# Tuning a minibinder against a winged helix-turn-helix regulator

The target is a winged helix-turn-helix transcriptional regulator from Belliella kenyensis, or possibly one domain of it: MKSNHGHFKIQSNWISYNDTQKKILQHLFYHNQATISELVEVTGINDKTVRLYLNQFIDNEKVIDRLSDKQRDKNAKYAFKKL

The starting design is a 94-residue helical minibinder: EEEEEEEEEEEFLEEFPDLPPEFRRRVRQLLRRIRRIIREFRRLPNPPSEEELRAIYNRQLIIIALYATSEAGLDRAEERVDELERELERRRRQ

Predicted structure:
């Protein structure tokens, strides 16, 4: 038995998220989806920073989806990936 | 191997120092269940990549972290694990 290699080493990124990142994730989880404007209102953080965190969640962490077919859609909604 | 999983569970639970013992037990059970489901995904004929499996695991841990503070929240977190298990079963039948 290769016990050390059989352990699935998954580390939760939750510990490393700052308060704003946690607020974004909390809002998306409780409300199922949100627009940039809604996340700006909830966090009090500017549009650019909210977009940066969302892109990190989408591209790096792969925990959030952007729900829009349009490249520039200020009403695009964001939500946790279902799978 | 069991000690490493227990250490990971305790590290995660340190983020919630005020969690009642019953809720801590439920969280441990959910973490173990998620790990079992991930191992079963790996055994599929066409398994998800390791990167995909890590993302799935991380999402479930984030969900537990968000919900760990109430019984209703833990029920919702368990619902998300139920959904994951249903996806596993669907893929087994293909």
């Amino acid at each position: 038995m290769k016990s050390n290699h059989g352990h699935f080493k998954i580390q939760s990124n939750w510990i490393s998220y700052n308060d704003t990142q946690k607020k974004i994730l909390q809002h998306l989880f409780y409300h199922n989806q949100a627009t940039i404007s809604e996340l700006v209102e909830v966090t009090g953080i500017n549009d650019k920073t909210v977009r940066l965190y969302l892109n990190q969640f989408i591209d790096n962490e792969k925990v959030i989806d952007r729900l829009s077919d349009k490249q520039r859609d200020k009403n695009a909604k964001y939500a946790f990936k279902k799978l | 191997e069991e000690e490493e999983e227990e250490e990971e569970e305790e590290e995660f639970l340190e983020e919630f120092p005020d969690l009642p013992p019953e809720f801590r037990r439920r969280v441990r059970q959910l973490l173990r269940r998620i790990r079992r489901i991930i191992r079963e995904f790996r055994r599929l004929p066409n398994p998800p990549s390791e990167e995909e499996l890590r993302a799935i695991y991380n999402r479930q841990l984030i969900i537990i972290a968000l919900y760990a503070t109430s019984e209703a929240g833990l029920d919702r977190a368990e619902e998300r694990v139920d959904e994951l298990e249903r996806e596993l079963e669907r893929r087994r039948r293909q």

The target's site includes a loop running from H7 to N13, with hydrophobic F8 and I10 among its polar residues. W14, Y17, L25, F29 and F80 offer more nonpolar surface, while K62, V63, K81 and L83 mix positive charges with aliphatic side chains.

All structures and binding outcomes here are computed, and none has been measured. Each mutant is made from the current lead and compared with it. We begin with the starting design, which cannot be placed reliably on the target.

## 1. E50→D

There is reason to expect that E50→D makes binding neither stronger nor weaker. The acidic side chain in binder helix 3 becomes one carbon shorter, and the binder's placement stays uncertain. The change is set aside.

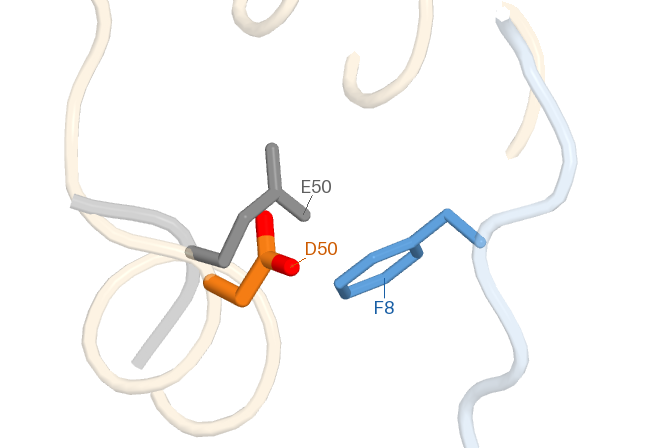
E50→D and target F8, with the old side chain in gray, the new one in orange and the target in blue. Dashes in these pictures mark polar contacts in a single prediction; the description keeps to bonds found in a majority of the models.

## 2. F16→N + A55→E + I56→V

Were the binder to take on F16→N + A55→E + I56→V, predicted binding would stay about the same. In this mutant, loop residue N16 rests against target W14, while E55 and V56 in helix 3 meet target K62 and L83, respectively. These contacts bring no clear advantage, so the lead stands.

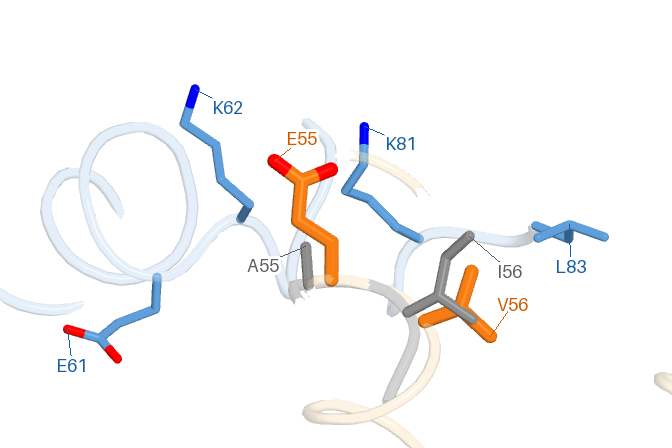
A55→E and I56→V with target E61, K62, K81 and L83.

## 3. E5→N + E50→Y + R80→E

After E5→N + E50→Y + R80→E, computed affinity holds. Binder helices 1 and 3 each lose an acid and helix 4 gains one, but no dependable binding arrangement emerges. None is kept.

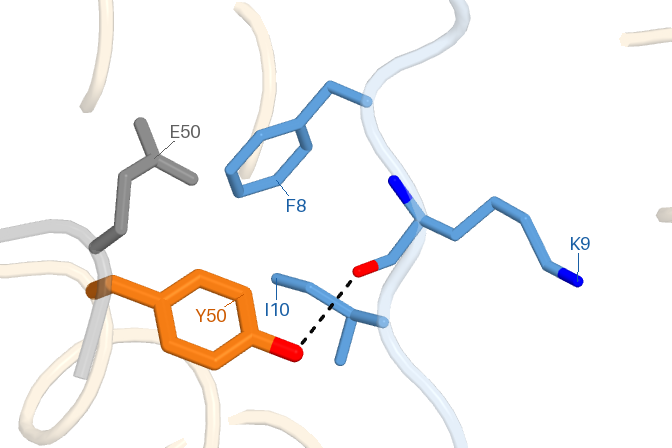
E50→Y with target F8, K9 and I10.

## 4. R54→K

For R54→K, the model expects binding to hold. Lysine preserves the positive charge in binder helix 3, and the docking remains unresolved. The lead keeps arginine.

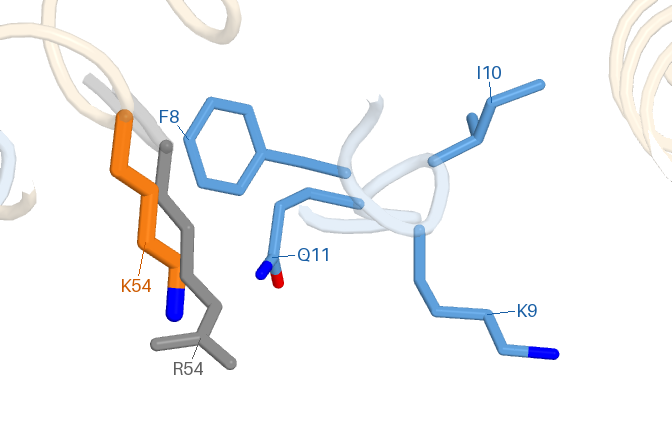
R54→K with target F8, K9, I10 and Q11.

## 5. R42→N

With R42→N, predicted affinity is essentially unaltered. A short, neutral amide replaces a long, charged side chain in helix 2 without settling where the binder sits. R42 stays.

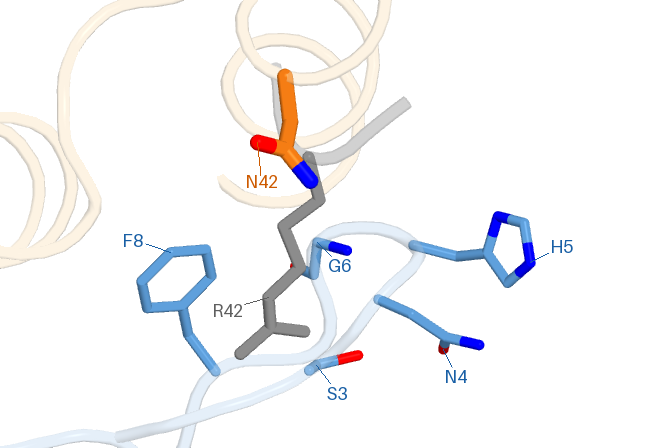
R42→N with target S3, N4, H5, G6 and F8.

## 6. E4→H

Within the binder, the E4→H change does not appreciably alter modelled affinity. The histidine in helix 1 finds no consistent partner on the target, which may explain the lack of effect. It is dropped.

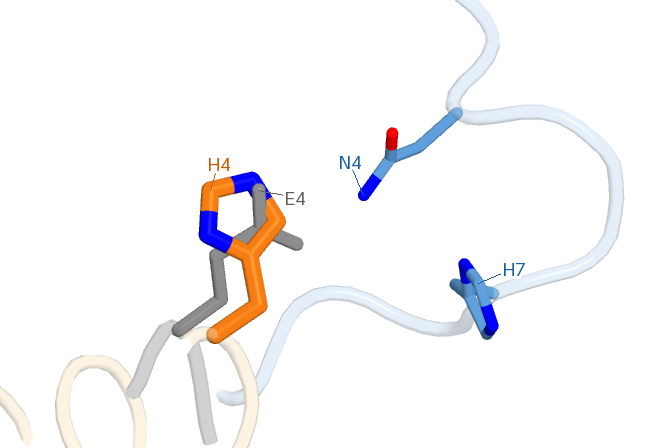
E4→H with target N4 and H7.

## 7. E15→I + R59→E + Y67→M

We can expect E15→I + R59→E + Y67→M to make binding neither stronger nor weaker. Binder helix 1 loses an acid, while helix 3 has a charge reversed and an aromatic ring removed. The complex is still too uncertain to interpret, and the lead is unchanged.

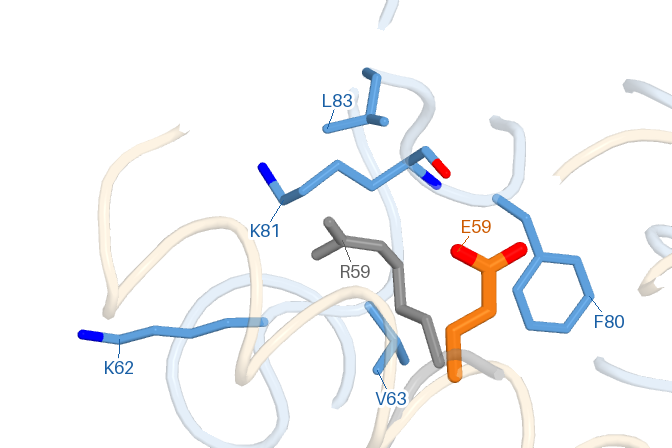
R59→E with target K62, V63, F80, K81 and L83.

## 8. Y57→W

Were the binder to adopt Y57→W, the expected result would be little change in binding. The tryptophan in helix 3 lies against target F8 and I10. That is a reasonable hydrophobic pairing, but it yields no clear benefit and is not carried forward.

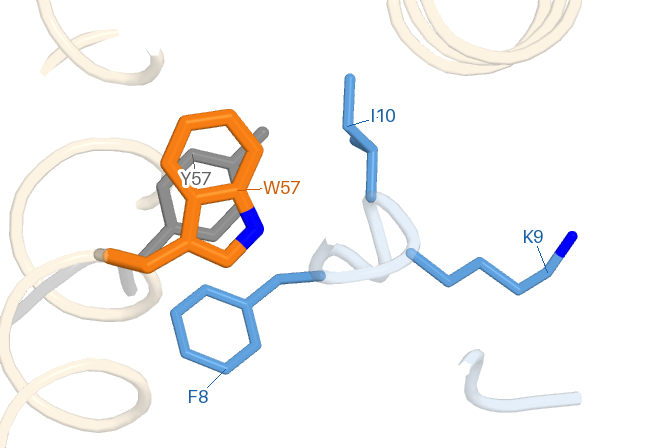
Y57→W with target F8, K9 and I10.

## 9. E1→Y

Following E1→Y, predicted affinity holds. The tyrosine at the binder's N-terminal tip only grazes target N4, probably burying too little surface to matter. The lead retains E1.

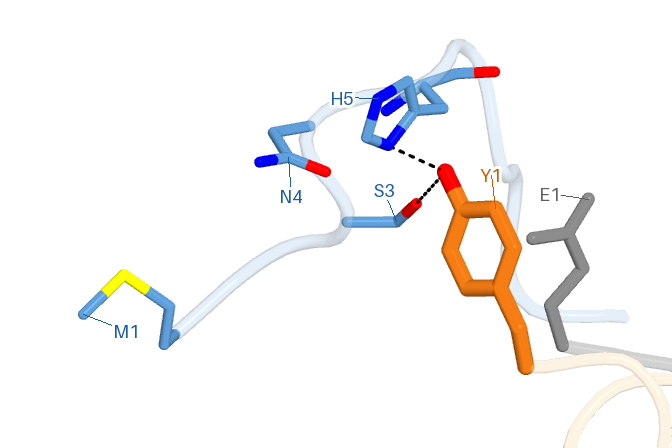
E1→Y with target M1, S3, N4 and H5.

## 10. E15→R + R59→H + I62→W

For E15→R + R59→H + I62→W, the model expects binding to fall. A charge flips in binder helix 1, and helix 3 takes on a histidine and a bulky tryptophan. Neither lead nor mutant docks convincingly, so contacts cannot explain the loss. All three are rejected.

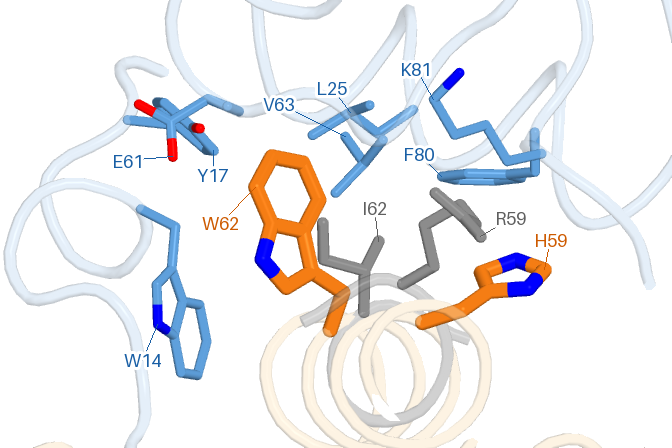
I62→W and R59→H with target W14, Y17, L25, V63 and F80.

## 11. E51→Q

With E51→Q, computed affinity is about the same. The glutamine in binder helix 3 lacks glutamate's charge and merely brushes target K62. E51 remains.

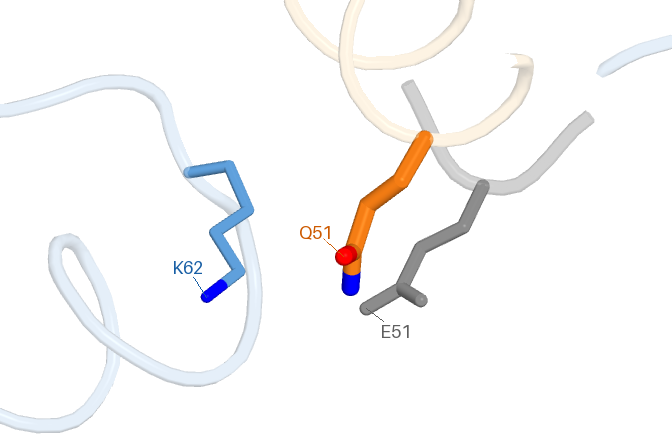
E51→Q with target K62.

## 12. R92→K

In the binder, R92→K has no clear effect on predicted affinity. One basic residue replaces another near the end of helix 4, leaving the placement in doubt. The lead stands.

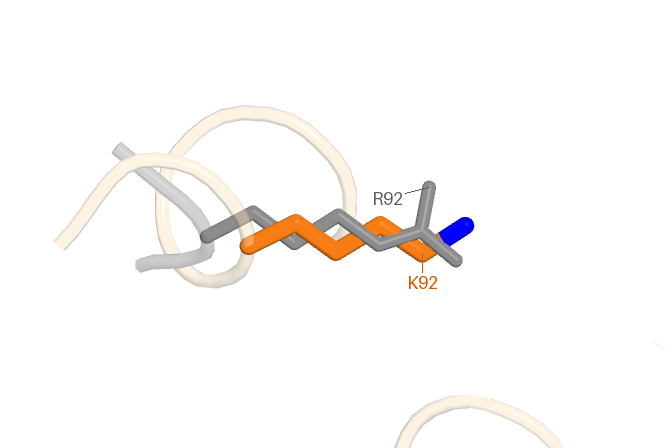
R92→K, with no target residue near enough to draw.

## 13. E5→T

There is reason to expect that E5→T leaves binding much as it is. A small, neutral residue in binder helix 1 defines the complex no better than the acid does, and it is not kept.

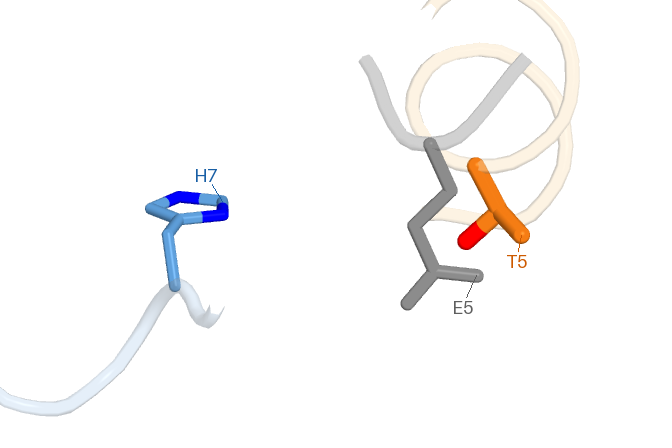
E5→T with target H7.

## 14. I63→K

Were the binder to take on I63→K, the predicted result would be an improvement in binding. The binder now has a credible position, with K63 in helix 3 lying against target F29 and hydrogen bonding to the backbone of target K82.

Lysine may suit this spot because its carbon chain can cover an aromatic ring while its amine donates a hydrogen bond, which isoleucine's side chain cannot do. This mutant becomes the current lead.

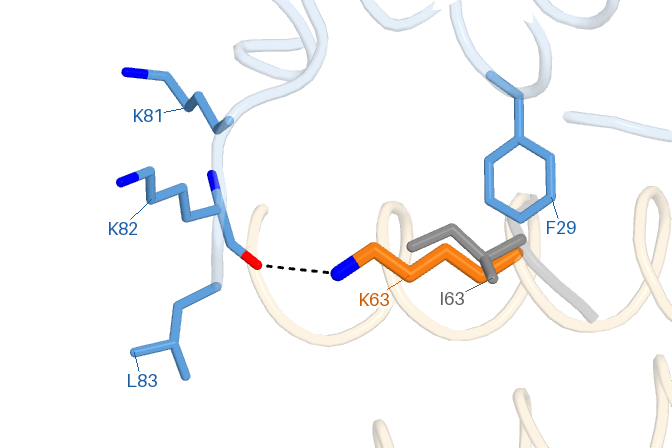
I63→K with target F29, K81, K82 and L83.

## 15. Y57→F + L61→I + L66→F

As a result of Y57→F + L61→I + L66→F, modelled affinity increases. All three sit in binder helix 3. Position 57 sheds its hydroxyl and stays against target F8 and I10, while position 61 moves from target S12 to the more hydrophobic I10. Position 66 keeps target W14, Q26 and F29, exchanges F80 for L25, and retains its backbone hydrogen bond to Y30.

Elsewhere, binder E8 and E11 pick up target Q11, with E11 forming a hydrogen bond. Binder F12 loses target S12, and binder R35 loses target I10. A closer hydrophobic fit is a plausible explanation, though no single change can be credited. All three enter the lead.

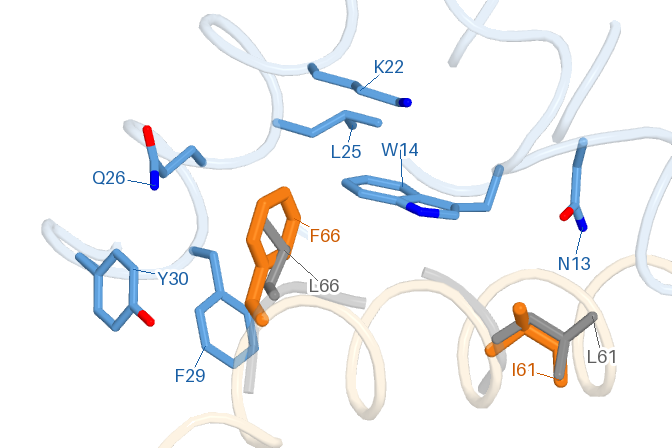
L66→F and L61→I with target W14, L25, Q26, F29 and Y30.

## 16. F57→Y + I62→S + K63→R

For F57→Y + I62→S + K63→R, the model expects binding to fall sharply. In the lead's helix 3, F57 contacts target F8 and I10, and I62 nestles against target Y17, L25 and F80. Binder K63 touches target F29 and F80 and bonds to the K82 backbone. The mutant can no longer be positioned with confidence.

Putting a small, polar serine against so much hydrophobic surface is a likely cause, but the restored hydroxyl at 57 and the larger arginine at 63 could contribute. The set is discarded.

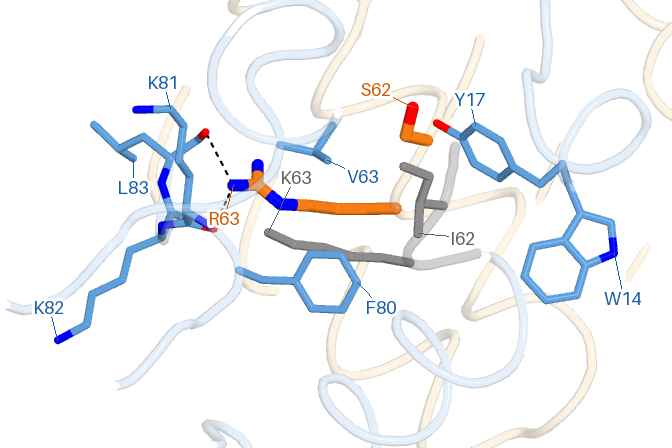
K63→R and I62→S with target W14, Y17, V63, F80 and K82.

## 17. R59→I

With R59→I, predicted affinity is improved. The arginine in binder helix 3 hydrogen bonds to the backbones of target K62 and L83 and leans on V63 and K81. Isoleucine gives up those bonds, keeps the V63 and K81 contacts and adds target F80. Binder I56 also reaches target L83, while binder F66 loses its bond to target Y30.

Compact nonpolar packing appears to be worth more here than the lost hydrogen bonds, perhaps because burying a charge is costly. I59 joins the lead.

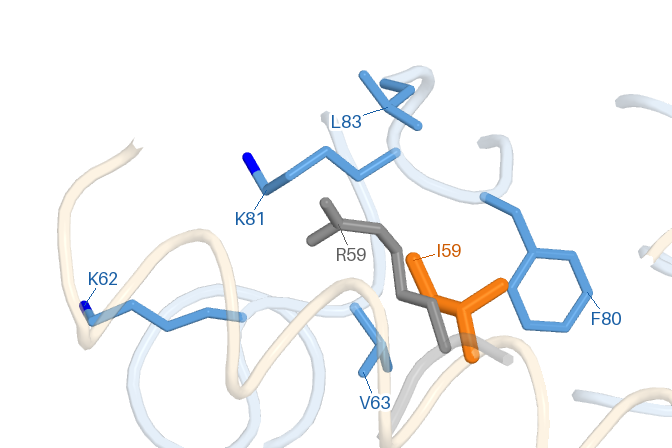
R59→I with target K62, V63, F80, K81 and L83.

## 18. E50→D

Within the current lead, the E50→D change increases computed affinity. Glutamate in helix 3 hardly reaches target F8, whereas the shorter aspartate settles against it. In binder helix 2, R42 gains target F8, I38 gains target I10, and R35 hydrogen bonds to the I10 backbone. In helix 1, E5 loses target H7, and E8 loses target H7 and K9.

The target loop seems to shift toward helices 2 and 3, and the change is kept. It made no clear difference in mutant 1, which suggests that it needs an established interface to help.

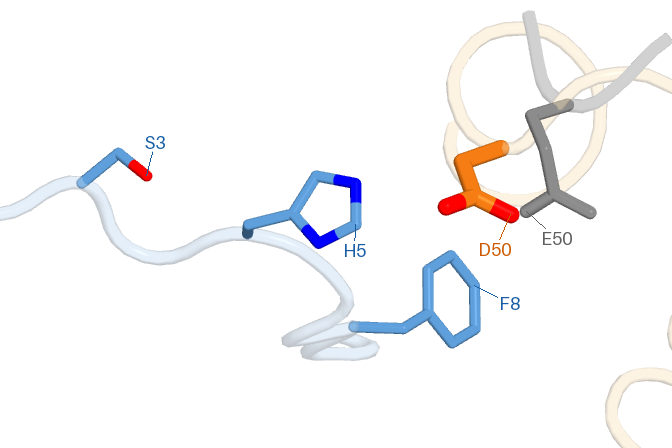
E50→D with target S3, H5 and F8.

## What this target wants from a binder

The best design is mutant 18, which carries E50→D + Y57→F + R59→I + L61→I + I63→K + L66→F: EEEEEEEEEEEFLEEFPDLPPEFRRRVRQLLRRIRRIIREFRRLPNPPSDEELRAIFNIQIIKIAFYATSEAGLDRAEERVDELERELERRRRQ

Its modelled interface is confident, and it is predicted to bind far better than the starting design.

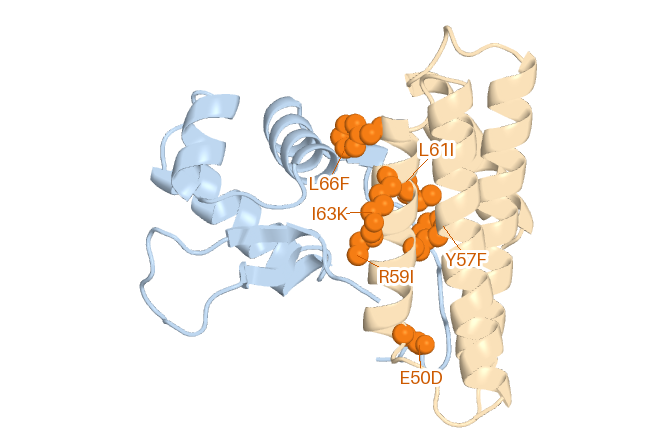
The whole final complex, with the target in pale blue, the binder in pale orange and side chains that differ from the start as orange spheres.

The predictions favor an interface built around binder helix 3, home to every retained change. Its center is hydrophobic: I59 meets target V63 and F80, I62 meets target W14, Y17, L25 and F80, and F66 meets target W14, L25 and F29. Binder F57 and I61 lie along the target's I10 to S12 stretch, though their benefit is seen only together with F66. At binder position 63, lysine is favored over isoleucine. It still touches target F29 in the final model, although its hydrogen bond to K82 is gone.

Around that center, the predictions favor a short acid at binder position 50, which joins I38, R42, L53 and R54 around target F8. Binder N58 hydrogen bonds to the target loop's backbone, and binder E4, E15 and E51 form salt bridges with target K9, K22 and K62, respectively. The individual value of these polar contacts is not established.

The predictions argue for caution at binder position 62. Both mutants expected to bind worse replace its isoleucine, with bulky tryptophan or polar serine, though always alongside other changes. Single changes near the binder's ends offer little in the starting design. A neutral change near the site, however, can be worth revisiting once the binder has a defined place on the target.